Engineer: The target is phosphoribosylformylglycinamidine synthase I from Deltaproteobacteria: MKSRWAVLKFPGSNGEGDALKALSAYPVKLVEHWHEDPIQVGDYELLILPGGFSYGDYLRAGAIAKHAPALKNLHEVISEGCHVMGICNGFQILLEARLIPGFLQVNSSLKFISDMVDCHLNHAVEPWIRKEDCGKRLKLPVAHRFGNYQVSRVDRSELVAALTYEVDLNSSVDQIAGVYRSIGRGSVFAMMPHPERAAFEALGANDGRLFFDNAFEFLSERGTS

The starting nanobody is: EVQLVESGGGLVQPGGSLRLSCTASGMKSDRAIMGWYRQAPGNQRELAATIFSKDYIKYADSVKGRFTISRDKNTVYLQMNSLKPEDTAVYYCHLWEFPRGRPSVEYWGQGTQVTVSS

The predicted pose of the binder on its target:
């Protein structure tokens, strides 16, 4: 089987279960990858860095980014065709690994925010957002205290603000909820909302499925052409 | 509208074999995942196998090595070998279409009974 997708697992994380469940619908080899095992070029075409650490646990994200064998070679893995999504704490890991510039600050309200929020899809970004999706509004869950994304004007110009909050949730620059960057043949997509918690079924919270449906369409098309 | 026609269920002794088939008519896209889910009495519906193409196949752990899924355009097959009493269930054909520029859509068959006598 050529198609392998992975969700990274850390000690004490609980976000990998939701991600694994959301991805289990697709006919791919789905792997739960332990953070102490290295990732090699070509191991995965898609990698999810889930959330689920304690709120305010950015020190753990920094330690994982710096020391986890799974992340040591991540820039090269991405540049050779792996697409990575970092969700919530996974966003923090991508920042600490310097795969996305900027930093997360405490929300401007100084409070933990737990809500369903409206977000806009602004740009087509492979494999997550298609041109046909641009302009759509998604309702996605958020749960964070340190969701205020900031980045310098220079670094900002090299990023795609793929997903933005409709209402100024937390003073993130340009109301960015999700930011995208190409790296060689692959990409990183870092987002604070939890698409894996809105990927399911008749409970009315399935707008997050869009990203995973698109990824499957994109990656399966490449494999068959 | 899409219609799914299932066949091949029945009664079989442990160790026996059955082959299920499901033909989808009225599909709006050739980009689709097809597969089989099963549900025993009192249990939740669970995946047995799904296929998009020869390179995109998934099996439940409980059937891996015994079941083989295959597909020819709009028809999906499930070859079930070495059947066990635990395989007794209603097997539902599942179609999941990914039309370009449109939301994905799921369809279900009426189900076909597979009974493995013990």

How does it sit?

Analyst: All structures and binding effects here are model predictions, not experimental findings. Numbering is sequential along each chain. The binder's Ile33, Phe52, Tyr56, Trp96 and Phe98 cover a largely hydrophobic patch around target Ala25, Tyr26, Pro27 and Phe216. Nearby, its CDR3 loop makes polar contacts with target Arg209, Asp213 and Glu221. Each variant edits the parent, the best binder so far.

Engineer: Tag the variant with aspartate in place of Glu106: better, worse or tie?

Analyst: Far worse, as predicted. This CDR3 glutamate forms a salt bridge with target Arg209. Aspartate keeps the charge on a shorter side chain, but the variant cannot be placed reliably, so contacts offer no explanation.

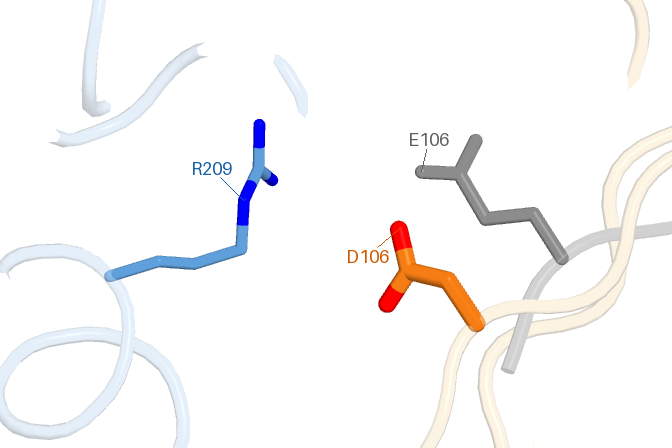
Aspartate (orange) in place of Glu106 (gray), with target Arg209 (blue). In every panel, a dashed line is a polar contact in that particular model; the discussion ignores those that don't recur across predictions.

Engineer: Does tryptophan in place of Phe52 make a better or a worse binder?

Analyst: A better predicted binder, and the new parent. This CDR2 position still rests against target Phe216 and Ser220, while the larger ring reaches Glu221 and hydrogen-bonds to Ser220. Tryptophan plausibly suits this border between greasy and polar surface. Binder Arg31 also trades its hydrogen bonds for a salt bridge with target Glu217, though it nears the target's positive Arg130.

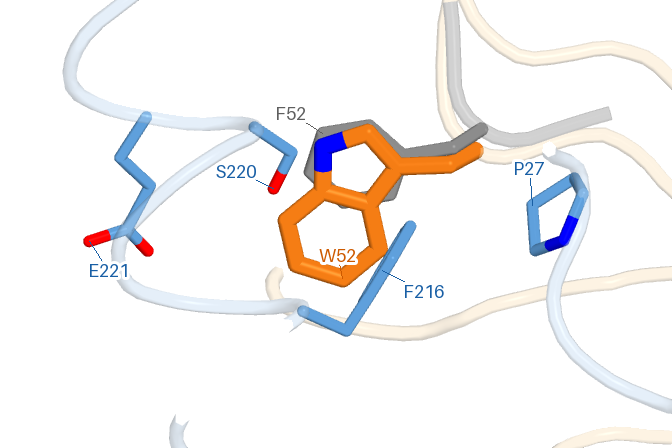
Tryptophan in place of Phe52, with target Pro27, Phe216, Ser220 and Glu221.

Engineer: Would you expect methionine in place of Trp96 to help engagement?

Analyst: Yes, it is predicted to help greatly, and it carries forward. This CDR3 position keeps target Ala25 and Tyr26 but leaves Arg209. Binder Arg100 gains target Arg130 and Glu217, and binder Pro103 gains target Asn206, although some contacts of binder Arg31 and Trp52 go. A slimmer, flexible side chain may let the loop settle better.

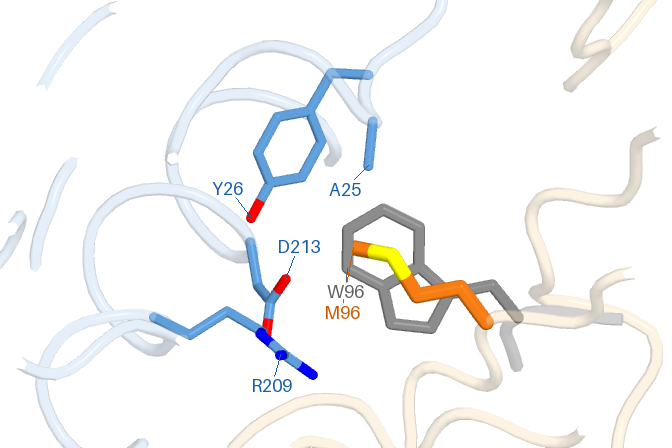
Methionine in place of Trp96, with target Ala25, Tyr26, Arg209 and Asp213.

Engineer: Evaluate valine in place of Ile33, leucine in place of Gly101 and threonine in place of Ser104: better, worse or equivalent?

Analyst: A far worse binder, as modelled. In the parent, Ile33 in CDR1 lies against target Tyr26, Pro27 and Phe216, and Ser104 in CDR3 hydrogen-bonds to target Arg209 and Asp213. The variant shifts away from these, with Leu101 on target Val106 and Phe146, and Thr104 bonded to target Gln105. No single edit can be blamed.

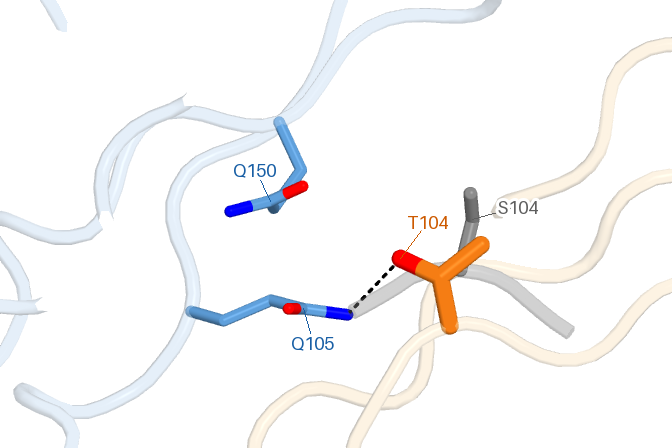
Threonine in place of Ser104, with the old binder overlaid on the new pose beside target Gln105 and Gln150.

Engineer: Better, worse or tie for asparagine in place of Ser53?

Analyst: A predicted tie, so serine stays. Neither residue at this CDR2 position holds a lasting target contact, which probably explains the indifference, though binder Phe98 loses touch with target Tyr26.

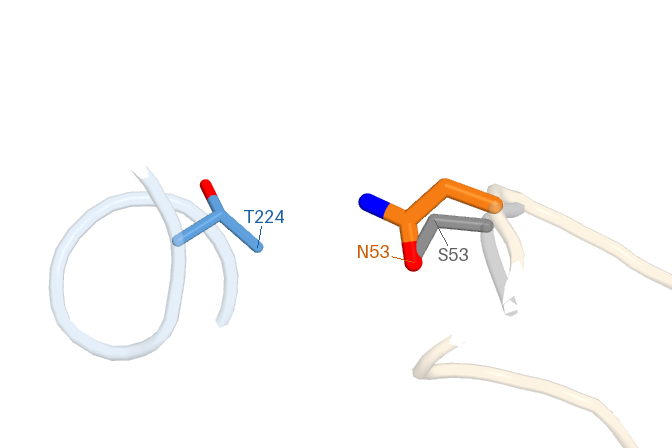
Asparagine in place of Ser53, with target Thr224.

Engineer: Do leucine in place of Pro99, isoleucine in place of Val105 and aspartate in place of Glu106 make a better or a worse binder?

Analyst: A better one by prediction, and these CDR3 edits all carry forward. Asp106 keeps the salt bridge to target Arg209 without glutamate's closeness to the target's negative Glu201. Binder Ser104 gains a hydrogen bond to that arginine, while Leu99 and Ile105 make no consistent contact. Reduced repulsion might contribute, but aspartate alone fares badly in the starting design, so context seems to matter and the credit cannot be divided.

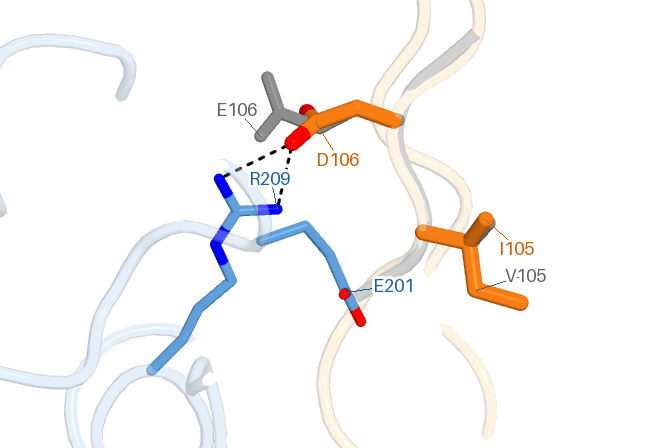
Aspartate in place of Glu106 and isoleucine in place of Val105, with target Glu201 and Arg209.

Engineer: Should arginine in place of Asp106 help engagement?

Analyst: No, predicted engagement seems unaffected, and aspartate stays. The salt bridge to target Arg209 gives way to packing between like charges, and binder Pro103 loses target Asn206. The packing may compensate, but the bridge looks dispensable.

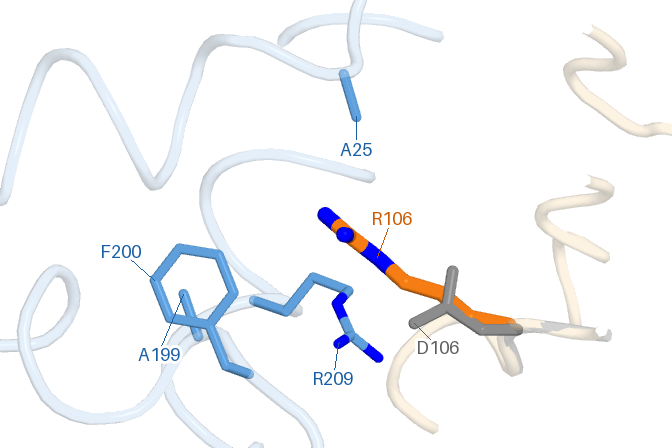
Arginine in place of Asp106, with target Ala25, Ala199, Phe200 and Arg209.

Engineer: Evaluate asparagine in place of Ser104.

Analyst: A far worse predicted binder. Serine hydrogen-bonds to target Arg209 and Asp213 through both backbone and side chain, whereas asparagine keeps only side-chain bonding to Asp213. Neighbouring binder Pro103 also comes off target Asn206, Asp207 and Leu210. The bulkier amide probably stops the loop lying close against this helix.

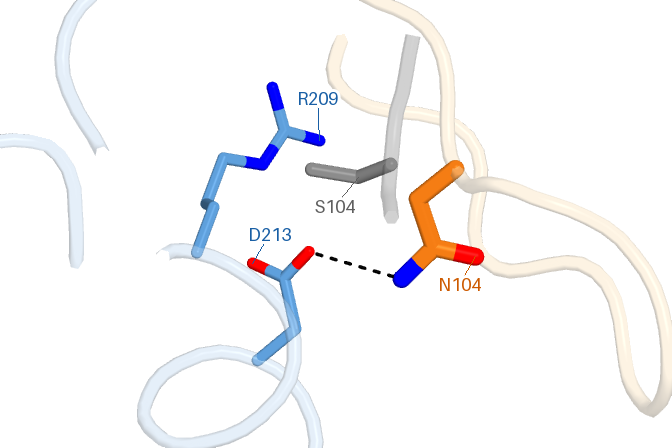
Asparagine in place of Ser104, with target Arg209 and Asp213.

Engineer: How would you tag threonine in place of Ile33, valine in place of Thr50 and alanine in place of Gly101?

Analyst: Far worse, in the prediction. Thr33 keeps target Pro27 and bonds to the backbone of Ala25, but lacks isoleucine's packing against Tyr26 and Phe216. The other edited positions only graze the target, before and after. The binder shifts, its Tyr37 meeting target Ser24 and Phe200 and its Trp52 leaving target Phe216. Both variants that shrink Ile33 move the binder, suggesting its bulk matters, but both also replace Gly101.

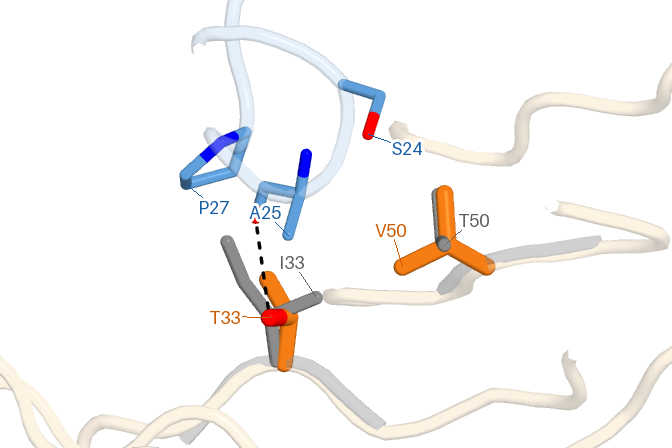
Threonine in place of Ile33 and valine in place of Thr50, with the old binder overlaid on the new pose beside target Ser24, Ala25 and Pro27.

Engineer: Is the binder better or worse with threonine in place of Ile57?

Analyst: Neither; it is predicted to stay comparable, and the parent stands. Both side chains at this CDR2 position merely brush target Pro27, so polarity probably matters little here. Binder Arg100 loses its salt bridge to target Glu221 without evident cost.

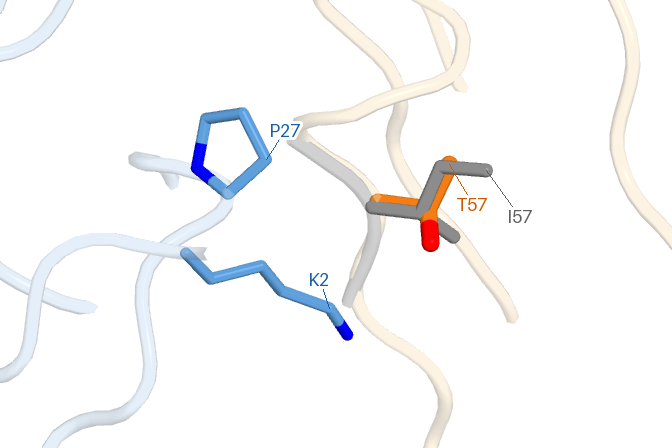
Threonine in place of Ile57, with target Lys2 and Pro27.

Engineer: Would you expect lysine in place of Arg100 to help?

Analyst: No, modelled engagement is about the same, so arginine stays. It forms salt bridges with target Glu132, Glu217 and Glu221 while lying against the target's like-charged Arg130. Lysine scarcely reaches Glu132. The contacts do not readily explain a tie, though exposed salt bridges often contribute little because water competes for the charges.

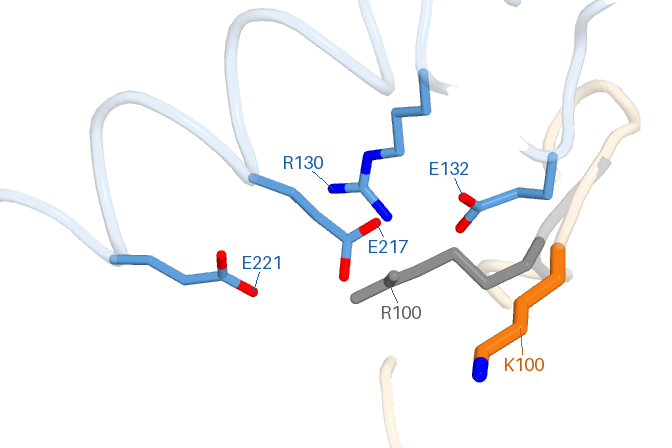
Lysine in place of Arg100, with target Arg130, Glu132, Glu217 and Glu221.

Engineer: Evaluate arginine in place of Phe98: better, worse or equivalent?

Analyst: Equivalent, as computed, and not kept. This CDR3 phenylalanine lies against target Asp213, Phe216 and Glu217. Arginine gives up Phe216, but forms salt bridges with those acids and hydrogen-bonds to target Asn214. Polar gains may offset the lost aromatic packing.

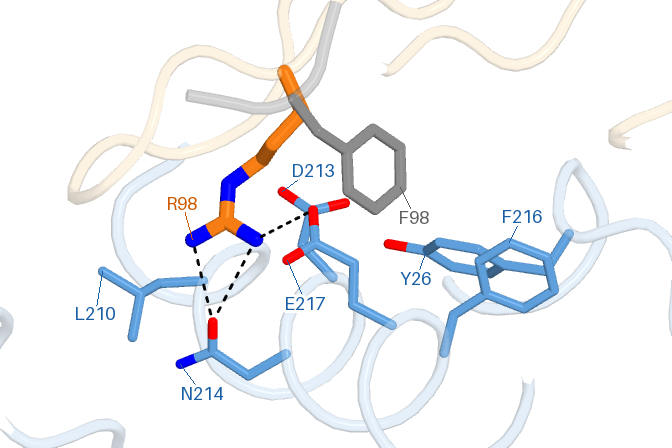
Arginine in place of Phe98, with target Asp213, Asn214, Phe216 and Glu217.

Engineer: Tag the variant with methionine in place of Thr50, tyrosine in place of Trp52 and aspartate in place of Gly101.

Analyst: A predicted tie, leaving the parent unchanged. Met50 settles onto target Ala25, Tyr26 and Pro27, which threonine only skims. Tyr52 keeps target Phe216 and hydrogen-bonds to Glu221, and the backbone of Asp101 bonds to target Lys136. Binder Arg31 and Arg100 lose packing, perhaps cancelling these gains. Glycine is apparently not essential at position 101, at least in this combination.

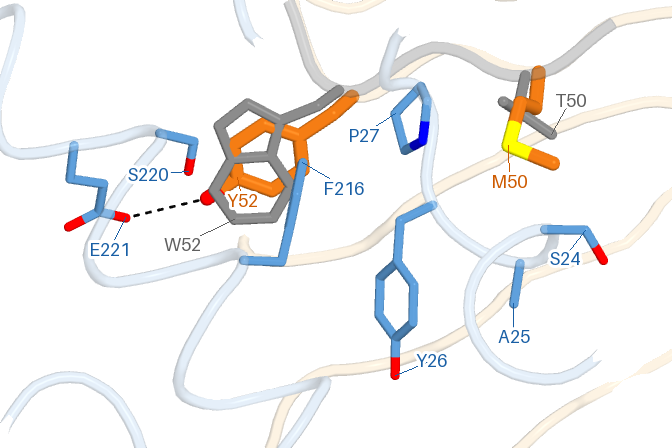
Tyrosine in place of Trp52 and methionine in place of Thr50, with target Ala25, Tyr26, Pro27, Phe216 and Glu221.

Engineer: Does phenylalanine in place of Arg102 make a better or a worse binder?

Analyst: Neither; predicted binding stays comparable, and arginine remains. It lightly touches target Asp133 and Leu210, while phenylalanine grazes target Lys136, Leu210 and Asp213. This CDR3 position seems too peripheral to reward a hydrophobic ring.

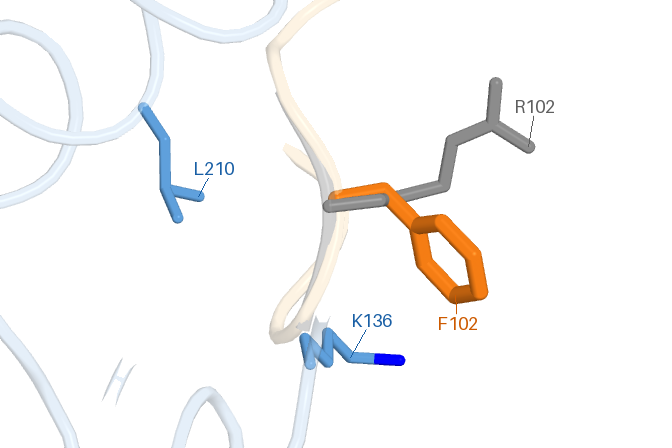
Phenylalanine in place of Arg102, with target Lys136 and Leu210.

Engineer: Which design is best overall?

Analyst: The one carrying Trp52, Met96, Leu99, Ile105 and Asp106: EVQLVESGGGLVQPGGSLRLSCTASGMKSDRAIMGWYRQAPGNQRELAATIWSKDYIKYADSVKGRFTISRDKNTVYLQMNSLKPEDTAVYYCHLMEFLRGRPSIDYWGQGTQVTVSS

It is predicted to be far better than the start, with a confidently modelled interface.

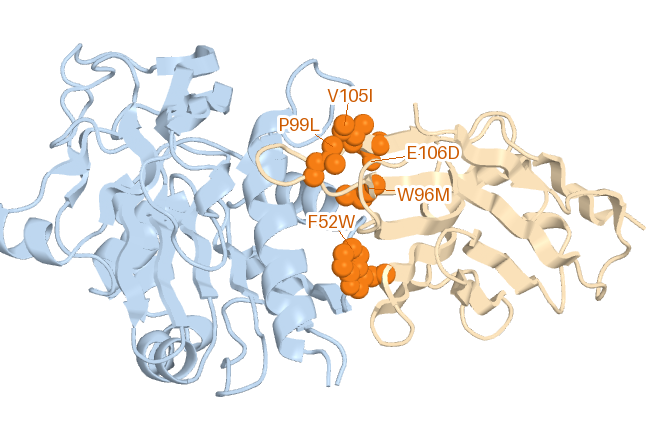
The final complex, with the target pale blue, the binder pale orange and side chains that differ from the start as orange spheres.

Engineer: What does this target want from a binder?

Analyst: The predictions favor hydrophobic cover over target Ala25, Tyr26, Pro27 and Phe216. On the binder, that means Ile33, Tyr56, an aromatic at 52, where tryptophan beats phenylalanine, and flexible methionine over tryptophan at 96. Position 98 accepts phenylalanine or arginine. They also favor CDR3 lying close against the helix bearing target Arg209 and Asp213, with binder Pro103 packing and a small serine hydrogen-bonding at 104.

Salt bridges from binder positions 100 and 106 seem less important, although aspartate at 106 depends on context, and the edits at peripheral positions 53, 57 and 102 change little. The predictions argue against enlarging Ser104 and, less certainly because those edits never come alone, against making Ile33 smaller or more polar.